The nanobody in this case covered a surface of a bacterial DUF2288 family protein formed by helices, strands and the loops between them. Aromatic and aliphatic side chains lay there beside charged ones, and all three of the binder's complementarity-determining regions (CDRs) reached them.

Target sequence: MLSGDHAKDWRWRRKPKVFDQEFLHDNENRSSDLASEIDVILWPELARHFAFGRLYVVNRPWTLIEAAHVIKGDDASRLRAAMESGEFRMPTADEAVVWHARRQSFDVLVLDPFVIVSPRD

Starting nanobody: QVQLVESGGGLVQVGGSLRLSCVVSGSVTNPLLEGWYRQAPGKRREMVADIIIGIIKDYAGSVKGRFTISRDNAKKTSYLQMNNVKPEDTGVYYCRLLWRGDYWGQGTQVTVSS

Here is the predicted structure of the unmutated complex.
């Protein structure tokens, strides 16, 4: 059956796919499973998550997969380094204005209770 | 208008204890980092303790087991409990908040004396 219809939803926490499994059942940290959970989303669908402070941005050269592993592994030193370099941060208000105007698309990964995104070109 | 105000600094004897407080004003939610940094004369500012994404606590090796970072959400206040202080703990202590911007307090002096 068509399972990957649309690939995204307005809510970042919609059912990950058409899986029939618990949300966090695959807590074994397999890299390929994380990659299959990446979706594409446009900024208008992210705007309220930005307003609630649940949205983090991952910038190159970091990837969403790397960020997810570092967060799940409680790697404080890697997270702090990424924050200092700007590779992991919250969106600024100025960025939100720009992304709204250009209807920026993002790769998105849900890491409940957070959402992490990377801008797409 | 996020503002950070430190308090609790002062003179403390070696082996003693001191608690620093940082009150956060403004409607801050889910900061990336809340932390304490310090700078001794002639040295670079260094991390002492922080809480990353609200859940991951980290400490500099030199303070591990002696200092504890904590947060009271109702009071919008973070604390640095300093126990068994040493002369090398002397310096200006700054609270930091990384949220939609990078915010720093003005600093509070801690002086450890014999």
């Amino acid at each position: 059956m068509l399972s990957g219809d649309h690939a995204k939803d307005w809510r970042w926490r919609r059912k990950p796919k058409v899986f029939d499994q618990e949300f966090l059942h695959d807590n074994e940290n397999r890299s390929s499973d994380l990659a299959s959970e990446i979706d594409v989303i446009l900024w208008p669908e992210l705007a309220r998550h930005f307003a609630f402070g649940r949205l983090y941005v991952v910038n190159r050269p970091w990837t969403l997969i790397e960020a997810a592993h570092v967060i799940k592994g409680d790697d404080a030193s890697r997270l702090r380094a990424a924050m200092e370099s700007g590779e992991f941060r919250m969106p600024t208000a100025d960025e939100a204005v720009v992304w709204h105007a250009r209807r920026q698309s993002f790769d998105v990964l849900v890491l409940d209770p957070f959402v992490i995104v990377s801008p797409r070109d | 208008q996020v503002q950070l105000v430190e308090s609790g600094g002062g003179l403390v004897q070696v082996g003693g204890s001191l608690r620093l407080s940082c009150v956060v004003s403004g409607s801050v939610t889910n900061p990336l980092l809340e932390g304490w940094y310090r700078q001794a004369p002639g040295k670079r500012r260094e991390m002492v303790a922080d809480i990353i994404i609200g859940i991951i606590k980290d400490y500099a090796g030199s303070v591990k087991g002696r200092f504890t970072i904590s947060r009271d959400n109702a009071k919008k206040t973070s604390y640095l409990q300093m126990n068994n202080v040493k002369p090398e703990d002397t310096g200006v202590y700054y609270c930091r908040l990384l949220w939609r911007g990078d915010y720093w307090g003005q600093g509070t002096q801690v002086t450890v004396s014999s």

Every structure here was computed, and every outcome was a prediction from a model's interface score, not a measurement. Numbering is sequential along each chain and follows no antibody scheme. At each step, substitutions in the binder were judged against the baseline, the best design so far.

## Step 1: positions 53 and 55

CDR2 received leucine in place of Ile53 and phenylalanine in place of Ile55. Ile53 had rested on the target's Tyr56 and Phe114, while Ile55 had no steady partner.

The predicted effect was positive, and this design became the baseline. Leu53 kept those contacts and added the target's Ile71 and Phe88, while Phe55 grazed Ile71, Asp74 and Phe114. Leucine's shape may have filled this nonpolar patch better, though neither substitution was tested alone.

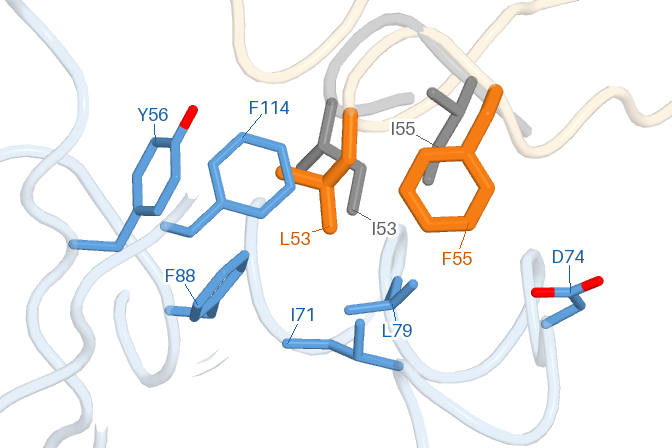
Leu53 and Phe55 near the target's Tyr56, Ile71, Phe88 and Phe114, with old side chains gray, new ones orange and target residues blue. Here and below, any dashes link polar atoms that lie close in one sampled model; the text counts only contacts that most of the models share.

## Step 2: positions 50 and 56

This step put lysine in place of Asp50 and alanine in place of Ile56, both in CDR2. Asp50 had formed a salt bridge with the target's Arg80, and Ile56 had lain against Asp74 and Ala76.

A much weaker binder was expected, and the model could not place it reliably. Lysine would probably repel Arg80, and alanine would offer less surface for packing.

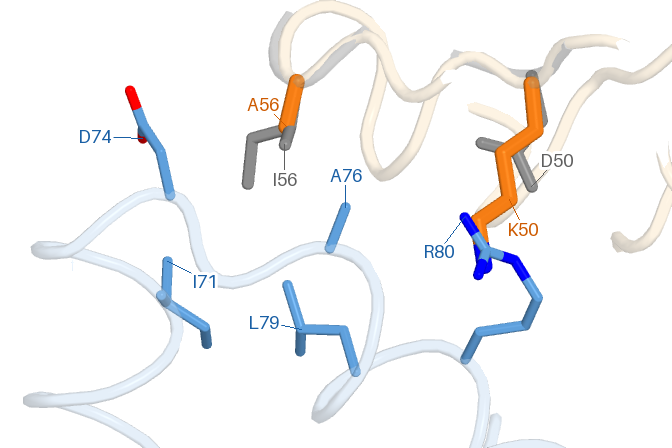
Lys50 and Ala56, overlaid on the baseline pose, near the target's Asp74, Ala76 and Arg80.

## Step 3: positions 56 and 98

The substitutions were tyrosine in place of Ile56, beside the target's Asp74 and Ala76, and alanine in place of CDR3's Leu98, which had touched Met83.

By the score, the variant was far inferior. The tyrosine hydrogen-bonded to the target's Asp74 and the backbone of Ile71, but Ala98 only brushed Met83 and Met90. The new bonds may not have repaid the lost packing on Met83.

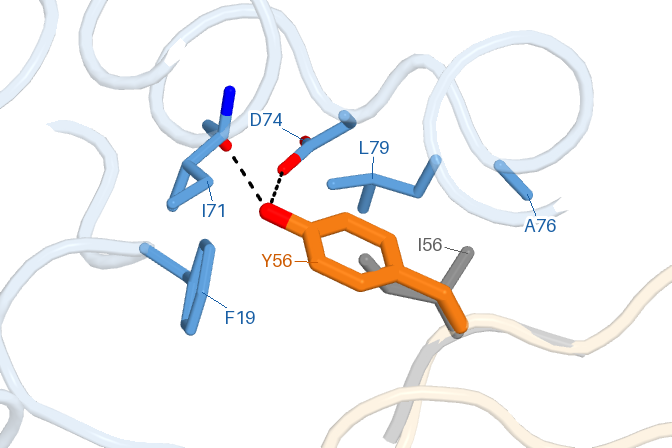
Tyrosine at binder position 56 near the target's Ile71, Asp74 and Leu79, with the old binder overlaid on the new pose.

## Step 4: positions 56 and 99

Next came phenylalanine in place of Ile56, the neighbor of the target's Asp74 and Ala76, and isoleucine in place of CDR3's Trp99, which had leaned on Met90.

The predicted effect was strongly negative. The binder shifted: Phe56 met the target's Phe19, Ile71, Asp74 and Leu79, Ile99 scarcely reached Met90, and the binder's Leu33 and Leu98 left Met83. Adding bulk in one loop while removing it from another probably unseated the nanobody.

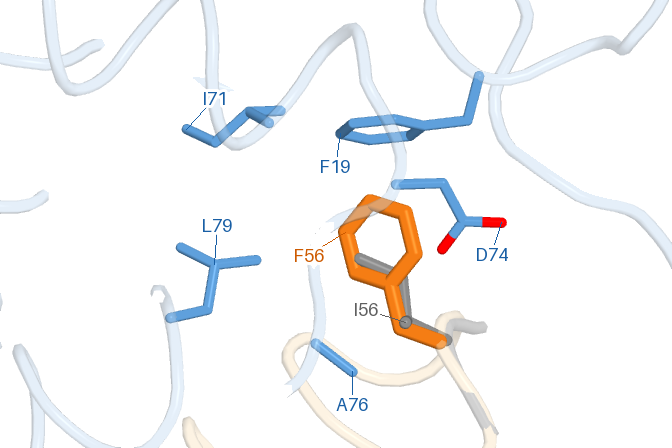
Phe56 near the target's Phe19, Ile71 and Leu79, with the old binder overlaid on the new pose.

## Step 5: positions 32 and 53

The binder took arginine in place of CDR1's Leu32 and valine in place of Leu53. Leu32 had nestled among the target's Tyr56, Met83, Phe88, Arg89 and Met90, and Leu53 against Tyr56, Ile71, Phe88 and Phe114.

This design was expected to be a far weaker binder, and no dependable complex emerged. A long, charged side chain probably fitted poorly in so nonpolar a site, while valine offered less reach.

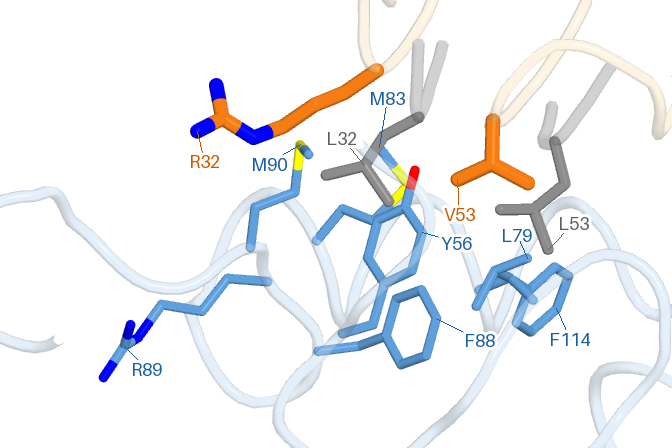
Arg32 and Val53 near the target's Tyr56, Met83, Phe88 and Phe114.

## Step 6: positions 33 and 50

Tryptophan in place of CDR1's Leu33 was paired with glutamate in place of Asp50. The old residues had met the target's Met83 and Arg80, respectively.

The pair proved far inferior by the score. Glu50 preserved the salt bridge and Trp33 spread over the target's Arg80, Met83 and Glu84, but the binder's Leu98 lost Met83. The larger side chains may have crowded this helix.

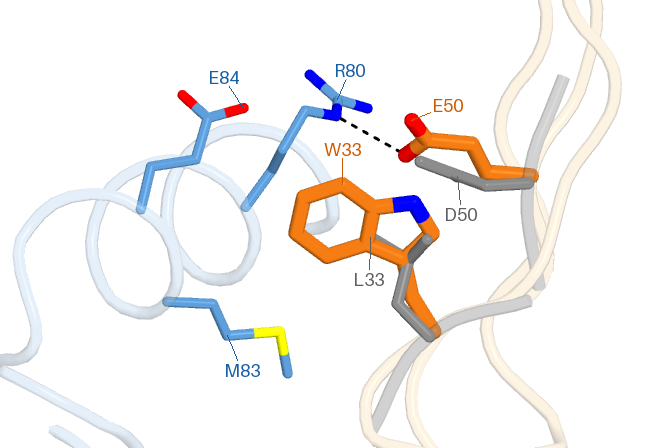
Trp33 and Glu50 beside the target's Arg80, Met83 and Glu84.

## Step 7: positions 50 and 100

This variant carried tyrosine in place of Asp50, the partner of the target's Arg80, and leucine in place of CDR3's Arg100, which had hydrogen-bonded to the backbone of Phe50.

The predicted effect was sharply negative, and the binding geometry was left uncertain. Removing polar anchors from two loops at once was a plausible cause.

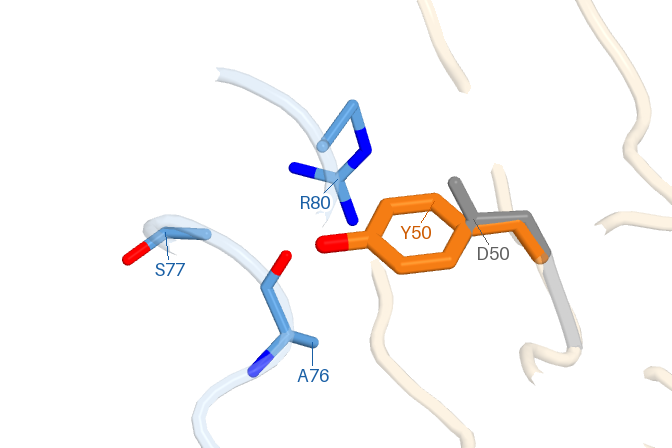
Tyr50, overlaid on the baseline pose, near the target's Ala76, Ser77 and Arg80.

## Step 8: positions 32 and 58

Valine in place of Leu32 accompanied serine in place of CDR2's Asp58. Leu32 had spanned the target's Tyr56, Met83, Phe88, Arg89 and Met90, while Asp58 had touched Ala76 and formed a salt bridge with Arg80.

The expectation was a much weaker binder. Val32 fell short of the target's Arg89 and Met90, and Ser58 held Arg80 by a hydrogen bond alone. Reduced packing and the lost charge pair may both have contributed.

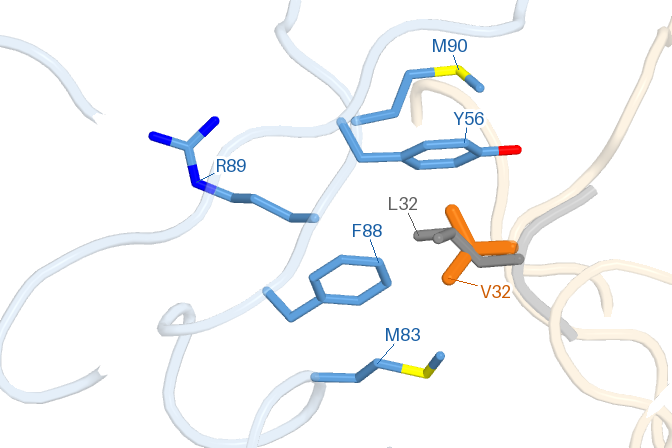
Val32 with the target's Tyr56, Met83, Phe88 and Met90.

## Step 9: positions 55 and 98

This step set histidine in place of Phe55 and isoleucine in place of Leu98. Phe55 had skimmed the target's Ile71, Asp74 and Phe114, and Leu98 had rested on Met83.

The variant was superior by the score and became the baseline. His55 lightly touched the target's Asp74, Ile98 stayed on Met83, and the binder's Ile52 now reached Met83 too. Leu53 also contacted Leu79 in this design. Snugger packing along that helix might have helped, but the credit could not be divided between the substitutions.

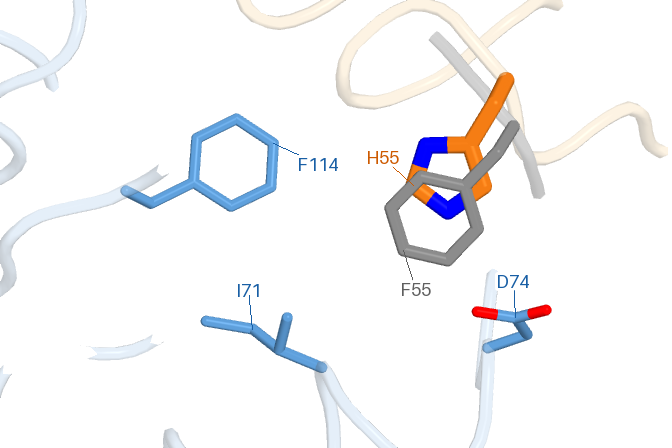
His55 in place of phenylalanine, near the target's Ile71, Asp74 and Phe114.

## Step 10: positions 30 and 56

The substitutions were leucine in place of CDR1's Asn30 and asparagine in place of Ile56. Asn30 had hydrogen-bonded to the backbone of the target's Phe52 and Gly53, while Ile56 had covered Asp74 and Ala76.

The predicted effect was large and negative, with no trustworthy placement of the binder. A leucine side chain cannot form hydrogen bonds, and asparagine probably packed less well than isoleucine.

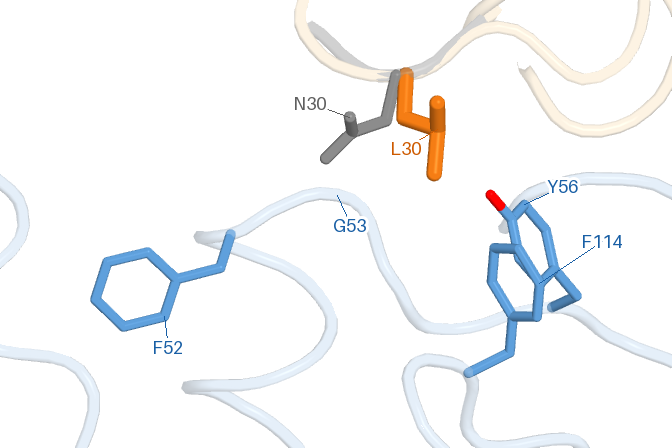
Leu30, overlaid on the baseline pose, near the target's Phe52 and Gly53.

## Step 11: positions 32 and 50

Serine in place of Leu32 came with phenylalanine in place of Asp50. The leucine had occupied the site around the target's Tyr56, Met83 and Phe88, and the aspartate had paired with Arg80.

The design was expected to be a weaker binder. Ser32 hydrogen-bonded to the target's Tyr56 but lost Phe88, Arg89 and Met90, while Phe50 lay against Ala76 and Arg80. These new contacts apparently made up only part of the lost packing and salt bridge.

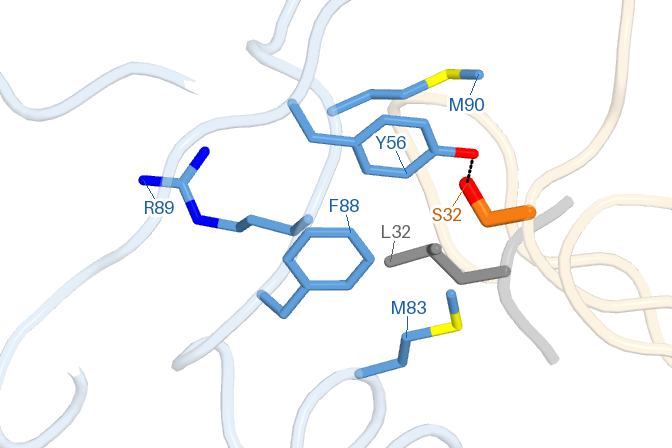
Ser32 with the target's Tyr56, Met83 and Phe88.

## Step 12: positions 53 and 98

The binder received valine in place of Leu53 and leucine in place of Ile98. Leu53 had touched the target's Tyr56, Ile71, Leu79, Phe88 and Phe114, and Ile98 had touched Met83.

By the score, this was inferior. Leu98 retained the target's Met83, but Val53 kept only Phe88, and the binder's Asn30 lost its bond to Phe52. Valine was probably too short for the patch.

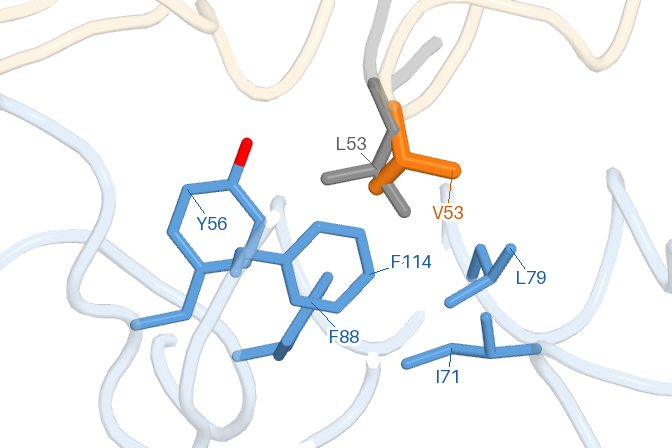
Val53 with the target's Tyr56, Ile71, Leu79, Phe88 and Phe114.

## Step 13: positions 32 and 98

Here asparagine in place of Leu32 joined leucine in place of Ile98. Both old residues had touched the target's Met83, and Leu32 also Tyr56, Phe88, Arg89 and Met90.

The predicted effect was negative. Leu98 stayed on the target's Met83, while Asn32 held only Tyr56 and Met83. Although close to leucine in size, the polar amide probably suited these nonpolar surroundings less well.

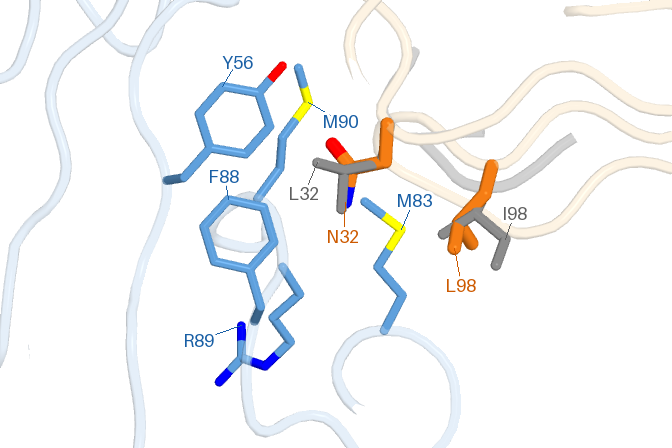
Asn32 and Leu98 near the target's Tyr56, Met83 and Met90.

## Step 14: positions 32 and 53

This step tried phenylalanine in place of Leu32 and asparagine in place of Leu53. The leucines had shared the target's Tyr56 and Phe88 and covered the nonpolar surface on either side.

A far weaker binder was expected, and the model settled on no convincing arrangement. The ring may have been too bulky and the amide too polar.

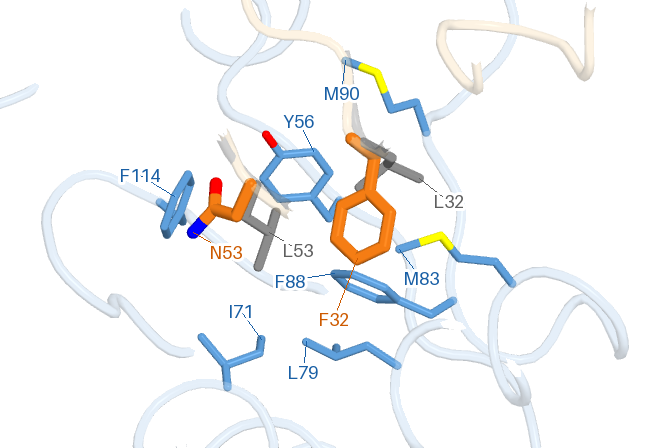
Phe32 and Asn53, overlaid on the baseline pose, near the target's Tyr56, Met83, Phe88 and Phe114.

## Step 15: positions 56 and 96

Phenylalanine went in place of both Ile56 and CDR3's Arg96. The isoleucine had adjoined the target's Asp74 and Ala76, while the arginine had only grazed Glu84.

The variant was far inferior by the score and lacked a reliable binding mode. As in earlier steps, a ring at position 56 may have fitted badly, though the loss of a positive charge near Glu84 could also have mattered.

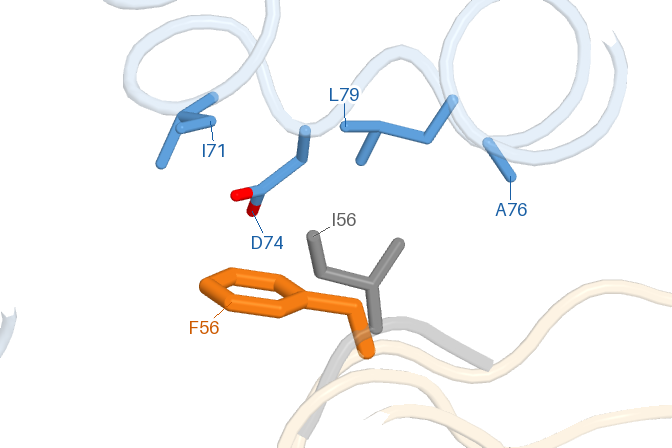
Phe56, overlaid on the baseline pose, near the target's Ile71, Asp74 and Ala76.

## Step 16: positions 53 and 98

Isoleucine in place of Leu53 and leucine in place of Ile98 restored the starting residues. Leu53 had contacted the target's Tyr56, Ile71, Leu79, Phe88 and Phe114, and Ile98 had contacted Met83.

The predicted effect was negative. Leu98 kept the target's Met83, but Ile53 missed Ile71 and Leu79. Since these residues are isomers, side-chain shape was the likely cause.

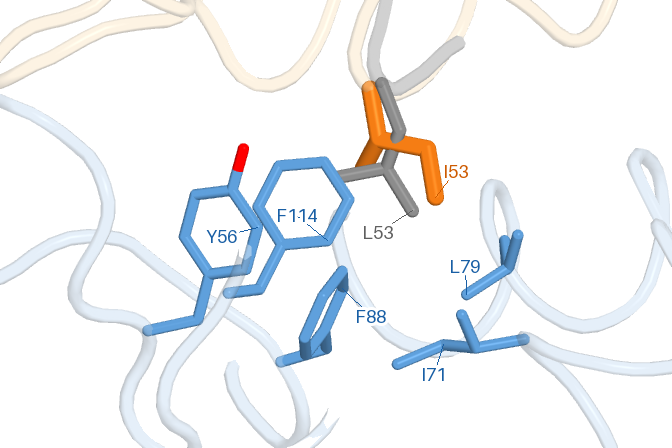
Ile53 with the target's Tyr56, Ile71, Leu79 and Phe88.

## Step 17: positions 52 and 55

CDR2 took phenylalanine in place of Ile52 and asparagine in place of His55. Ile52 had lain along the target's Ala76, Leu79 and Met83, while His55 had brushed Asp74.

The result was expected to be a much weaker binder. The nanobody moved, its new ring trading the target's Ala76 for Arg80 and Asn55 just reaching Trp12. The binder's Asn30 also lost a backbone hydrogen bond. The ring may have been too large to sit against the helix without displacing the loops.

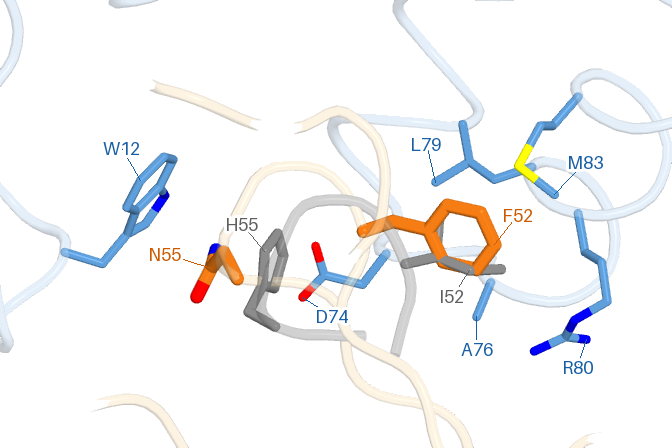
The binder's Phe52 and Asn55 with the target's Trp12, Leu79, Arg80 and Met83.

## Step 18: positions 50 and 53

Leucine in place of Asp50 was combined with isoleucine in place of Leu53. Asp50 had paired with the target's Arg80, and Leu53 had covered the patch including Ile71 and Leu79.

The combination was inferior by the score. Leu50 touched the target's Arg80 without a salt bridge, and Ile53 again missed Ile71 and Leu79. Either loss could have accounted for the decline.

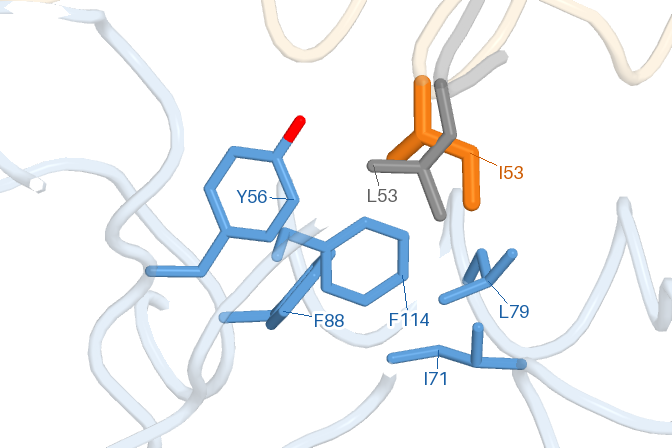
Ile53 near the target's Ile71, Leu79, Phe88 and Phe114.

## What the target wanted

The best design was that of step 9, carrying Leu53, His55 and Ile98. It was far superior to the start by the score, and its interface was modelled with confidence.

Final nanobody: QVQLVESGGGLVQVGGSLRLSCVVSGSVTNPLLEGWYRQAPGKRREMVADIILGHIKDYAGSVKGRFTISRDNAKKTSYLQMNNVKPEDTGVYYCRLIWRGDYWGQGTQVTVSS

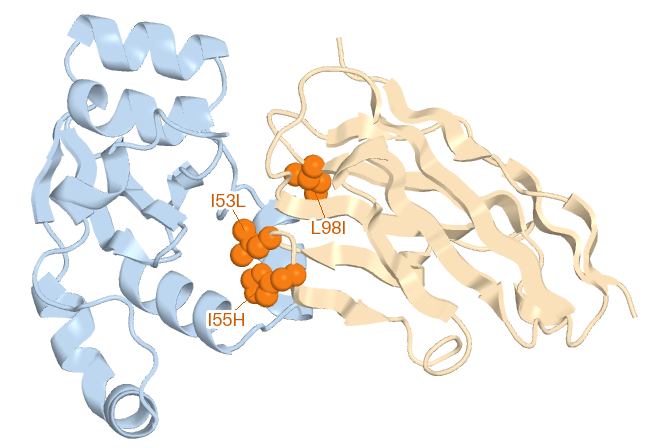
The final complex, with the target pale blue, the binder pale orange and side chains differing from the start as orange spheres.

Because substitutions came in pairs, preferences at single positions remained inferences. The predictions favored medium-sized aliphatic side chains at the center: leucines at binder positions 32 and 53 around the target's Tyr56 and Phe88, and Leu33, Ile52 and Ile98 on Met83. The binder's Ile56 on Asp74 and Ala76, and Trp99 on Met90, extended this packing.

They also favored keeping the polar anchors: the binder's Asp50 and Asp58 paired with the target's Arg80, Asn30 bonded to the backbone of Phe52 and Gly53, and Arg100 to that of Phe50. Position 55 lay at the margin and carried little contact.

The changes to avoid, by these predictions, were shorter or polar side chains at binder positions 32 and 53, aromatic rings at 32, 33, 52 and 56, and loss of the negative charges facing Arg80. Added contacts alone did not ensure stronger predicted binding.